Substitutions in a minibinder against an ABC transporter ATP-binding protein

Target sequence: MDEKEIYEICQSVDAFIADYLAESIIKGTSYDLMEAHHGILPISRNCFYRRRRIVQRIIKQRLGRIEEEKNGQLRMVW

Starting binder: NSEFEELFRELEDLFLHYRQVRRRYPGYTKERLEAQMREIIEDFGIEGLSEEDVREIFEEMIETLGREELPRHEQLAIFRAALRRVAARAQ

The predicted pose of the binder on its target:
Amino acid sequence: MDEKEIYEICQSVDAFIADYLAESIIKGTSYDLMEAHHGILPISRNCFYRRRRIVQRIIKQRLGRIEEEKNGQLRMVW
Amino acid sequence: NSEFEELFRELEDLFLHYRQVRRRYPGYTKERLEAQMREIIEDFGIEGLSEEDVREIFEEMIETLGREELPRHEQLAIFRAALRRVAARAQ
Repeated sequence: MDEKEIYEICQSVDAFIADYLAESIIKGTSYDLMEAHHGILPISRNCFYRRRRIVQRIIKQRLGRIEEEKNGQLRMVW
Repeated sequence: NSEFEELFRELEDLFLHYRQVRRRYPGYTKERLEAQMREIIEDFGIEGLSEEDVREIFEEMIETLGREELPRHEQLAIFRAALRRVAARAQ
């Protein structure tokens, strides 16, 4: 999954902080380190990680479907 | 109980964070603040908090933040008192 696709997912979850979400996903930057670099962020620490978890869940879902298509396997989903 | 204490700590953290950054980020609307507050409350899943209680918490948050003449510690004390009133009714 390339960085453009990750950014698109982040934007779908929260366009206002999408750049921060994408940086954290791609580089592994913590909320605290991002605040050290960028100054205070426009989202609380706890709510940032809630949104990051949603992004990670969407990424995992897309990677799981890509694997199914490549392997030709039918998976029961939901 | 300890779930209410943890919830209130997170709501207080949200309140203080928004107070600190709202003027720096004009796109950080009160609608975004409300969404974050509701996410926190939903994650805790505390029985006894009605939709009416949630609305009251947000109304108190916005009203207290609107008293810009008050220093940080006074605003926080007012918000804490509102949280305690809601908790007392919710049991």

All structures and binding effects here are computed predictions, not experimental measurements.

1. Q: Is Arg32→Val, in the binder's helix 2, a good or bad idea for binding?

A: A bad idea; predicted binding drops. Valine still touches target Phe16 but gives up arginine's salt bridge to target Asp14, which may outweigh any relief of repulsion from target Arg51. The starting design remains the template, the best design so far, on which each variant is built.

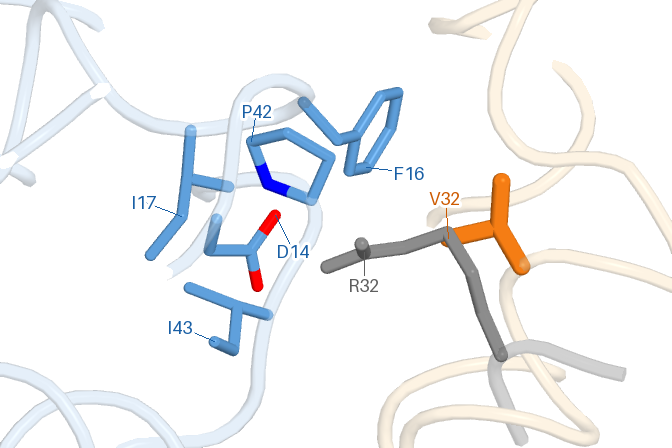
Arg32→Val, with the old side chain gray, the new one orange, and target residues, including Asp14 and Phe16, blue. Only one of the repeated predictions is pictured each time, with dashes for its possible hydrogen bonds; only those that persist from model to model count as bonds in the text.

2. Q: Should I prioritize Leu14→Phe, in helix 1, when choosing binders to make?

A: No; modelled binding falls. Either side chain only grazes target Ser44. The cost may be indirect, since contacts shift elsewhere and binder Glu10 loses its salt bridge to target Arg50.

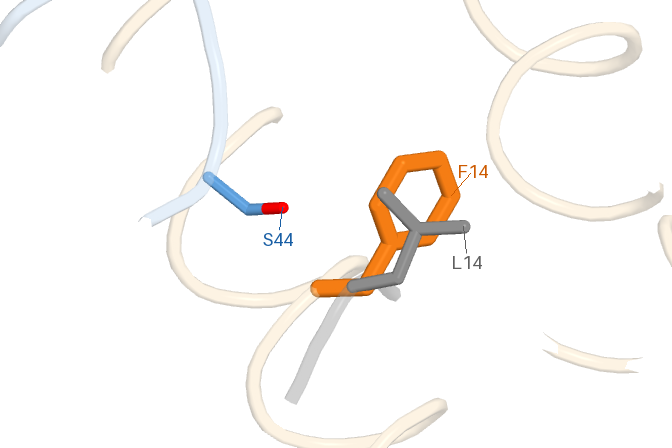
Leu14→Phe beside target Ser44.

3. Q: Does Asp43→Tyr, in helix 2, make the binder stickier?

A: No, it is predicted to be about equally sticky. Tyrosine loses the salt bridge to target Arg50 but still rests against that residue, so ring packing may compensate. The template keeps Asp43.

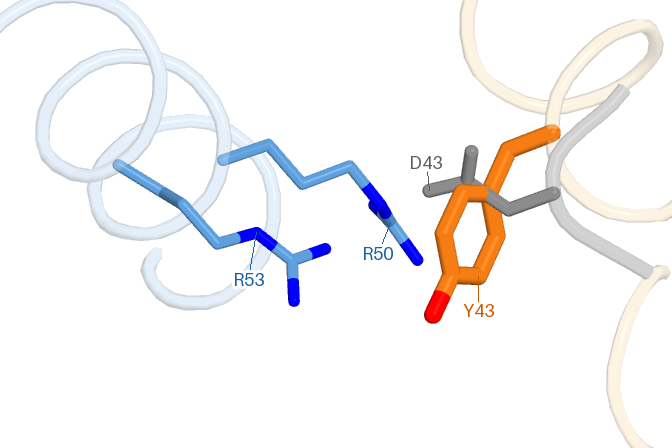
Asp43→Tyr with target Arg50 and Arg53.

4. Q: Does Gln36→Glu, in helix 2, improve binding, or is it a liability?

A: It improves predicted binding. Glutamine touches only target Cys47, while glutamate also meets target Ile43 and hydrogen-bonds to the backbone and side chain of target Ser44, plausibly anchoring that loop. Binder Glu42 also replaces Glu10 as a partner for target Arg50. This variant becomes the template.

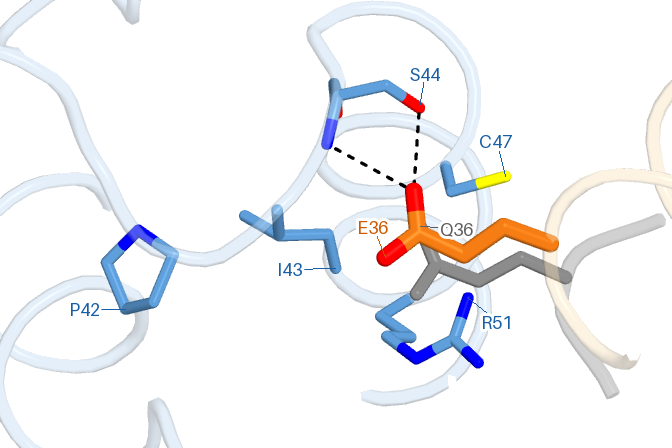
Gln36→Glu with target Ile43, Ser44 and Cys47.

5. Q: Is His17→Asn, in helix 1, predicted to strengthen or weaken binding?

A: It is predicted to strengthen it. Asparagine touches only target Ile40, giving up histidine's other packing and its hydrogen bonds to the backbone of target Leu41 and Ile43. The smaller residue may let its neighbors settle: binder Arg24 gains a hydrogen bond to the backbone of target Ile40, and binder Tyr25 reaches target Leu41. Asn17 joins Glu36 in the template.

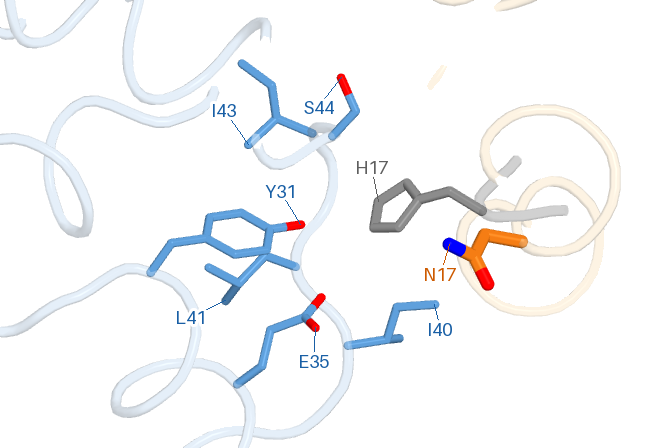
His17→Asn with target Ile40, Leu41 and Ile43.

6. Q: What about Glu39→Asp in helix 2: good idea or bad?

A: Bad; computed affinity drops sharply. Aspartate keeps the salt bridge to target Arg51 and adds one to Arg50, but no longer touches target Cys47. Shorter reach may matter, though the contacts do not explain so large a loss.

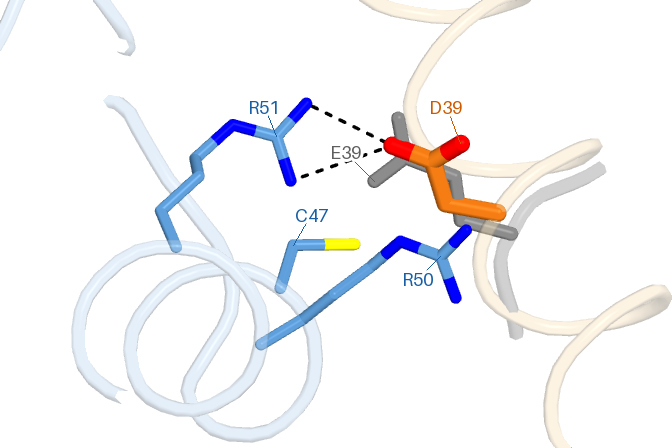
Glu39→Asp with target Cys47, Arg50 and Arg51.

7. Q: Does Arg32→Tyr, in helix 2, deserve priority?

A: Not particularly; predicted binding is about unchanged. Tyrosine replaces the salt bridge to target Asp14 with a hydrogen bond and lies against target Asp14, Phe16 and Ile43. Unlike valine, it offers both a polar tip and a broad face, apparently a fair exchange. The template keeps Arg32.

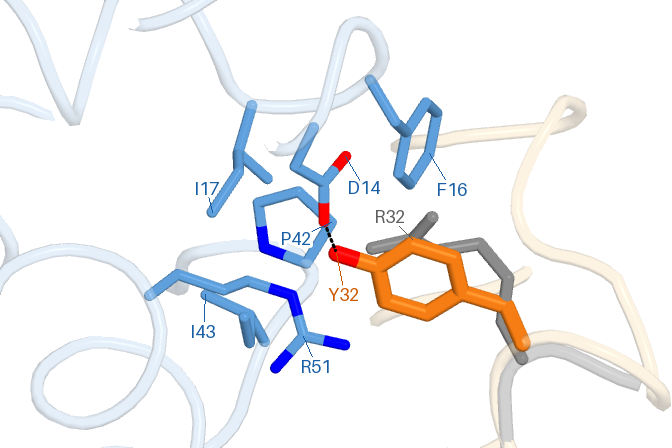
Arg32→Tyr with target Asp14, Phe16 and Ile43.

8. Q: Does Val21→Phe, in helix 1, make the binder stickier?

A: No, far less sticky in the model. Valine contacts target Ile40 and Pro42, and the ring adds Leu41 and Ile43. However, binder Arg24 loses its hydrogen bond to the backbone of target Ile40, and binder Tyr25 leaves target Leu41, suggesting that the bulk displaces neighbors.

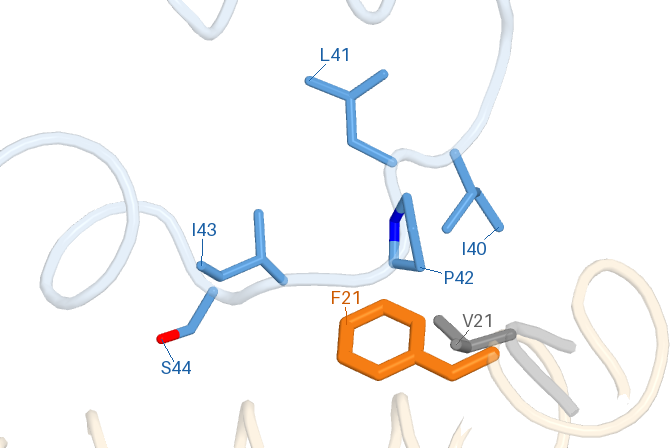
Val21→Phe with target Ile40, Leu41, Pro42 and Ile43.

9. Q: Is Tyr28→Leu, in the loop between helices 1 and 2, an improvement or a liability?

A: A large predicted liability. Tyrosine spans target Phe16 and Pro42, whereas leucine reaches only Phe16. Binder Val21 also loses touch with Pro42 as nearby contacts rearrange. A flat aromatic side chain probably fits these two target rings better.

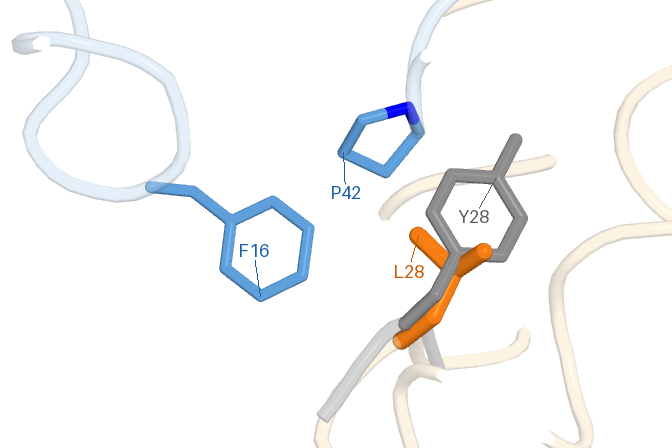
Tyr28→Leu with target Phe16 and Pro42.

10. Q: Is Arg32→Glu, in helix 2, expected to strengthen or weaken binding?

A: It is expected to weaken it greatly. No reliable bound arrangement emerges, so the new contacts are unknown. A negative charge where arginine pairs with target Asp14 would likely turn attraction into repulsion.

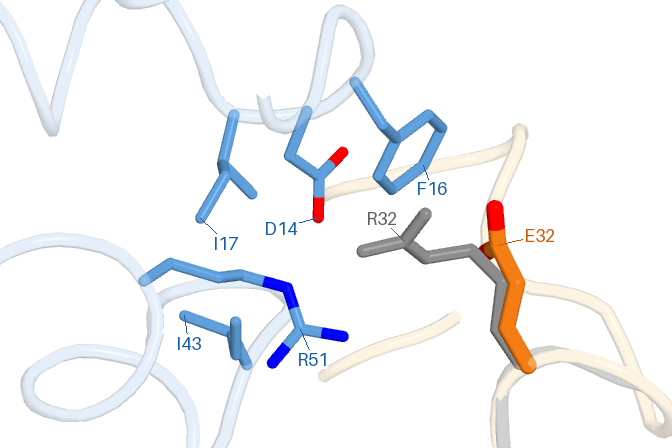
Arg32→Glu laid onto the template's pose, with target Asp14, Phe16 and Arg51.

11. Q: Is Glu39→Trp, in helix 2, a good or bad idea?

A: A bad idea; modelled binding drops. Tryptophan leans on target Arg51 but cannot form glutamate's salt bridge, and it lacks the contacts with target Cys47 and Arg50. This basic patch seems to prefer a long, acidic side chain.

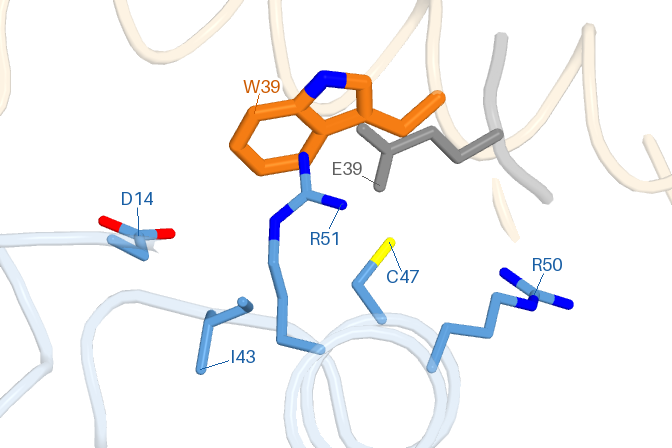
Glu39→Trp with target Cys47, Arg50 and Arg51.

12. Q: Should I prioritize combining Arg32→Gln and Glu36→Gln (helix 2), Phe58→Tyr (helix 3) and Arg85→Lys (helix 4)?

A: No; predicted binding falls. Gln32 loses the bridge to target Asp14 and only brushes Phe16. Gln36 keeps its packing but hydrogen-bonds to the backbone of target Pro42 instead of Ser44. Binder positions 58 and 85 make no lasting target contact. Losing Asp14 is a plausible cause, but no substitution is isolated.

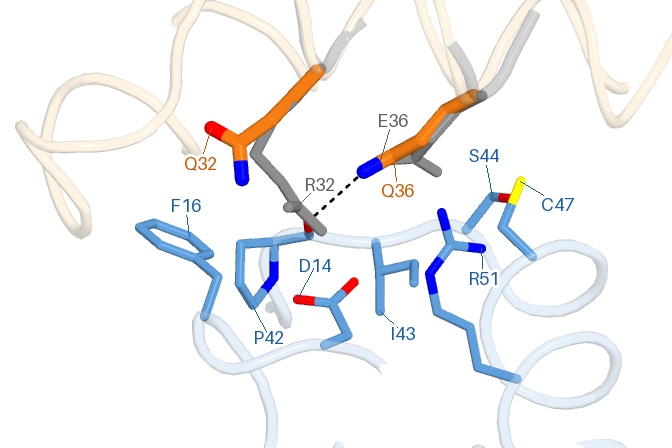
Arg32→Gln and Glu36→Gln with target Asp14, Phe16, Pro42 and Ser44.

13. Q: Do Arg32→Tyr and Glu36→Gln (helix 2), Arg55→Glu (helix 3) and Arg72→Glu (helix 4) together make the binder stickier?

A: Yes, it is predicted to be stickier. Tyr32 trades the salt bridge to target Asp14 for a hydrogen bond and stays against Phe16, while Gln36 retains glutamate's bonds to target Ser44. Binder Asn17 gains hydrogen bonds to the backbone of target Leu41 and Ile43. Binder positions 55 and 72 have no consistent target contact, though their added negative charge might suit the target's arginine pair. No single substitution can take the credit, and all four enter the template.

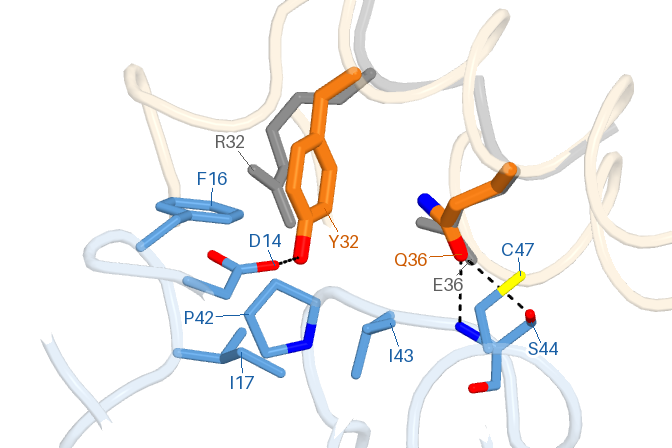
Arg32→Tyr and Glu36→Gln with target Asp14, Phe16, Ser44 and Cys47.

14. Q: Does combining Glu10→Ala (helix 1), Tyr25→Glu and Tyr28→Phe (loop), and Glu39→Asn (helix 2) improve binding, or is it a liability?

A: It is a severe predicted liability, and the binder cannot be placed with confidence. In the template, both tyrosines contact target Phe16 and Pro42, Tyr25 hydrogen-bonds to target Tyr20, and Glu39 pairs with target Arg50 and Arg51. Glu10 only skims target Asn46. Losing a loop ring and Glu39's charge could both hurt, but the effects cannot be separated.

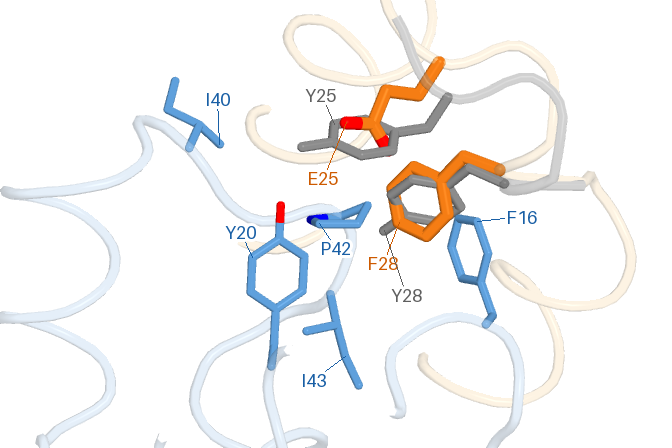
Tyr25→Glu and Tyr28→Phe laid onto the template's pose, with target Phe16, Tyr20 and Pro42.

15. Q: Is Glu10→Lys (helix 1) with Gln36→Ser, Glu42→Asp and Asp43→Leu (helix 2) predicted to strengthen or weaken binding?

A: It is predicted to weaken it greatly, leaving no trustworthy complex to inspect. The template's Gln36 bonds to target Ser44, and its Glu42 and Asp43 pair with target Arg50. Shorter side chains and less negative charge may jointly undermine these links.

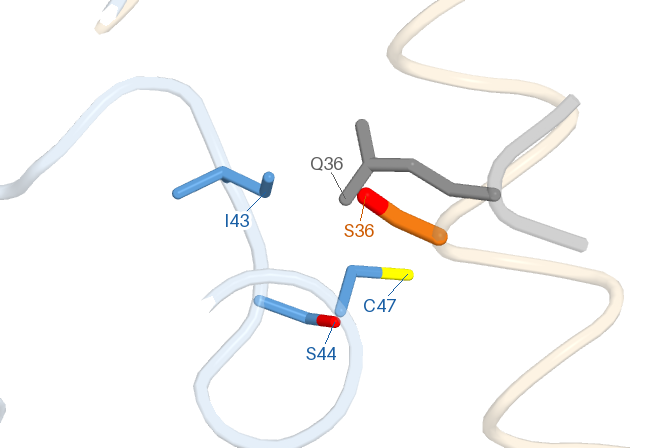
Gln36→Ser with target Ile43, Ser44 and Cys47.

16. Q: How about Glu42→Phe in helix 2: good idea or bad?

A: Neither, really; computed binding holds steady. A salt bridge to target Arg50 gives way to a glancing contact, suggesting that it is dispensable while binder Glu39 and Asp43 engage the same arginine. The template keeps Glu42.

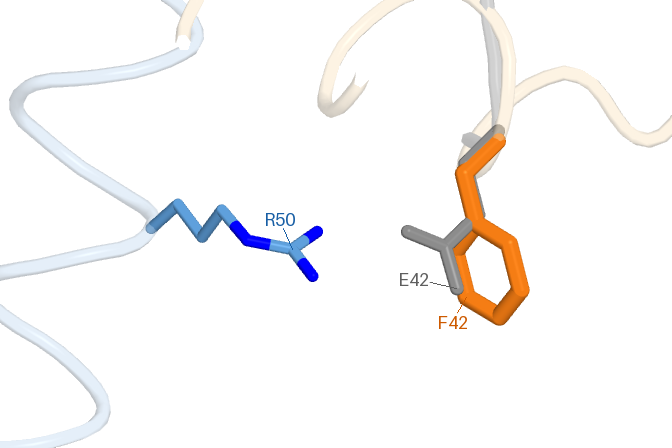
Glu42→Phe beside target Arg50.

17. Q: Should I prioritize Tyr28→Lys, in the loop after helix 1?

A: No; predicted binding falls steeply. Like leucine, lysine touches target Phe16 but misses Pro42, again suggesting that the ring matters. Binder Glu10 gains a salt bridge to target Arg50, but binder Tyr25 and Gln36 lose hydrogen bonds to the side chains of target Tyr20 and Ser44, respectively.

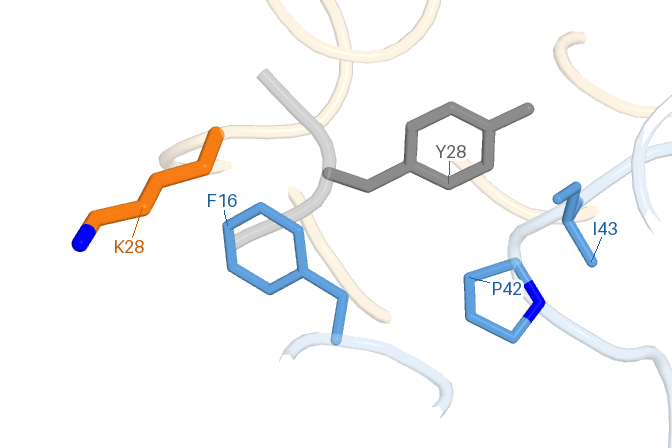
Tyr28→Lys with target Phe16, Pro42 and Ile43.

The best design overall is variant 13, predicted to bind far better than the start. It carries His17→Asn, Arg32→Tyr, Arg55→Glu and Arg72→Glu, with position 36 back to glutamine.

Final binder: NSEFEELFRELEDLFLNYRQVRRRYPGYTKEYLEAQMREIIEDFGIEGLSEEDVEEIFEEMIETLGREELPEHEQLAIFRAALRRVAARAQ

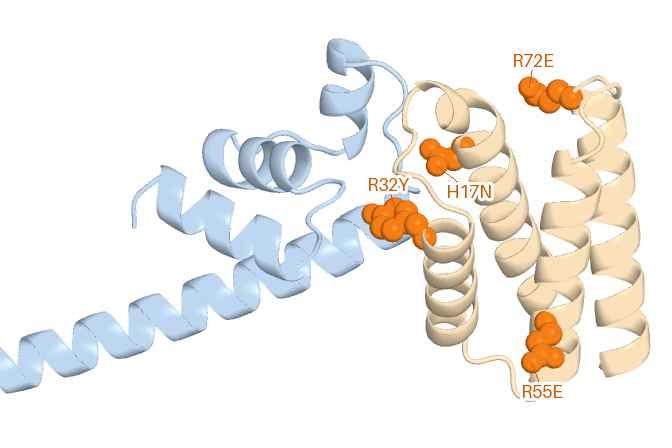
The final complex, with the target pale blue, the binder pale orange, and side chains that differ from the start as orange spheres.

The predictions favor a binder with tyrosines at 25 and 28 covering target Phe16 and Pro42, and compact Asn17 and Val21 along the target's Ile40–Ser44 loop. Binder position 32 does best with arginine or tyrosine, which engage both target Asp14 and Phe16. Binder position 36 suits glutamate or glutamine when it hydrogen-bonds to target Ser44. Binder Glu39 is the preferred partner for target Arg50 and Arg51, while the acids at binder 42 and 43 each appear individually replaceable.

The predictions disfavor extra bulk at binder positions 14 and 21, loss of the ring at 28, valine or glutamate at 32, and shortening or enlarging Glu39, even when the substitution adds contacts.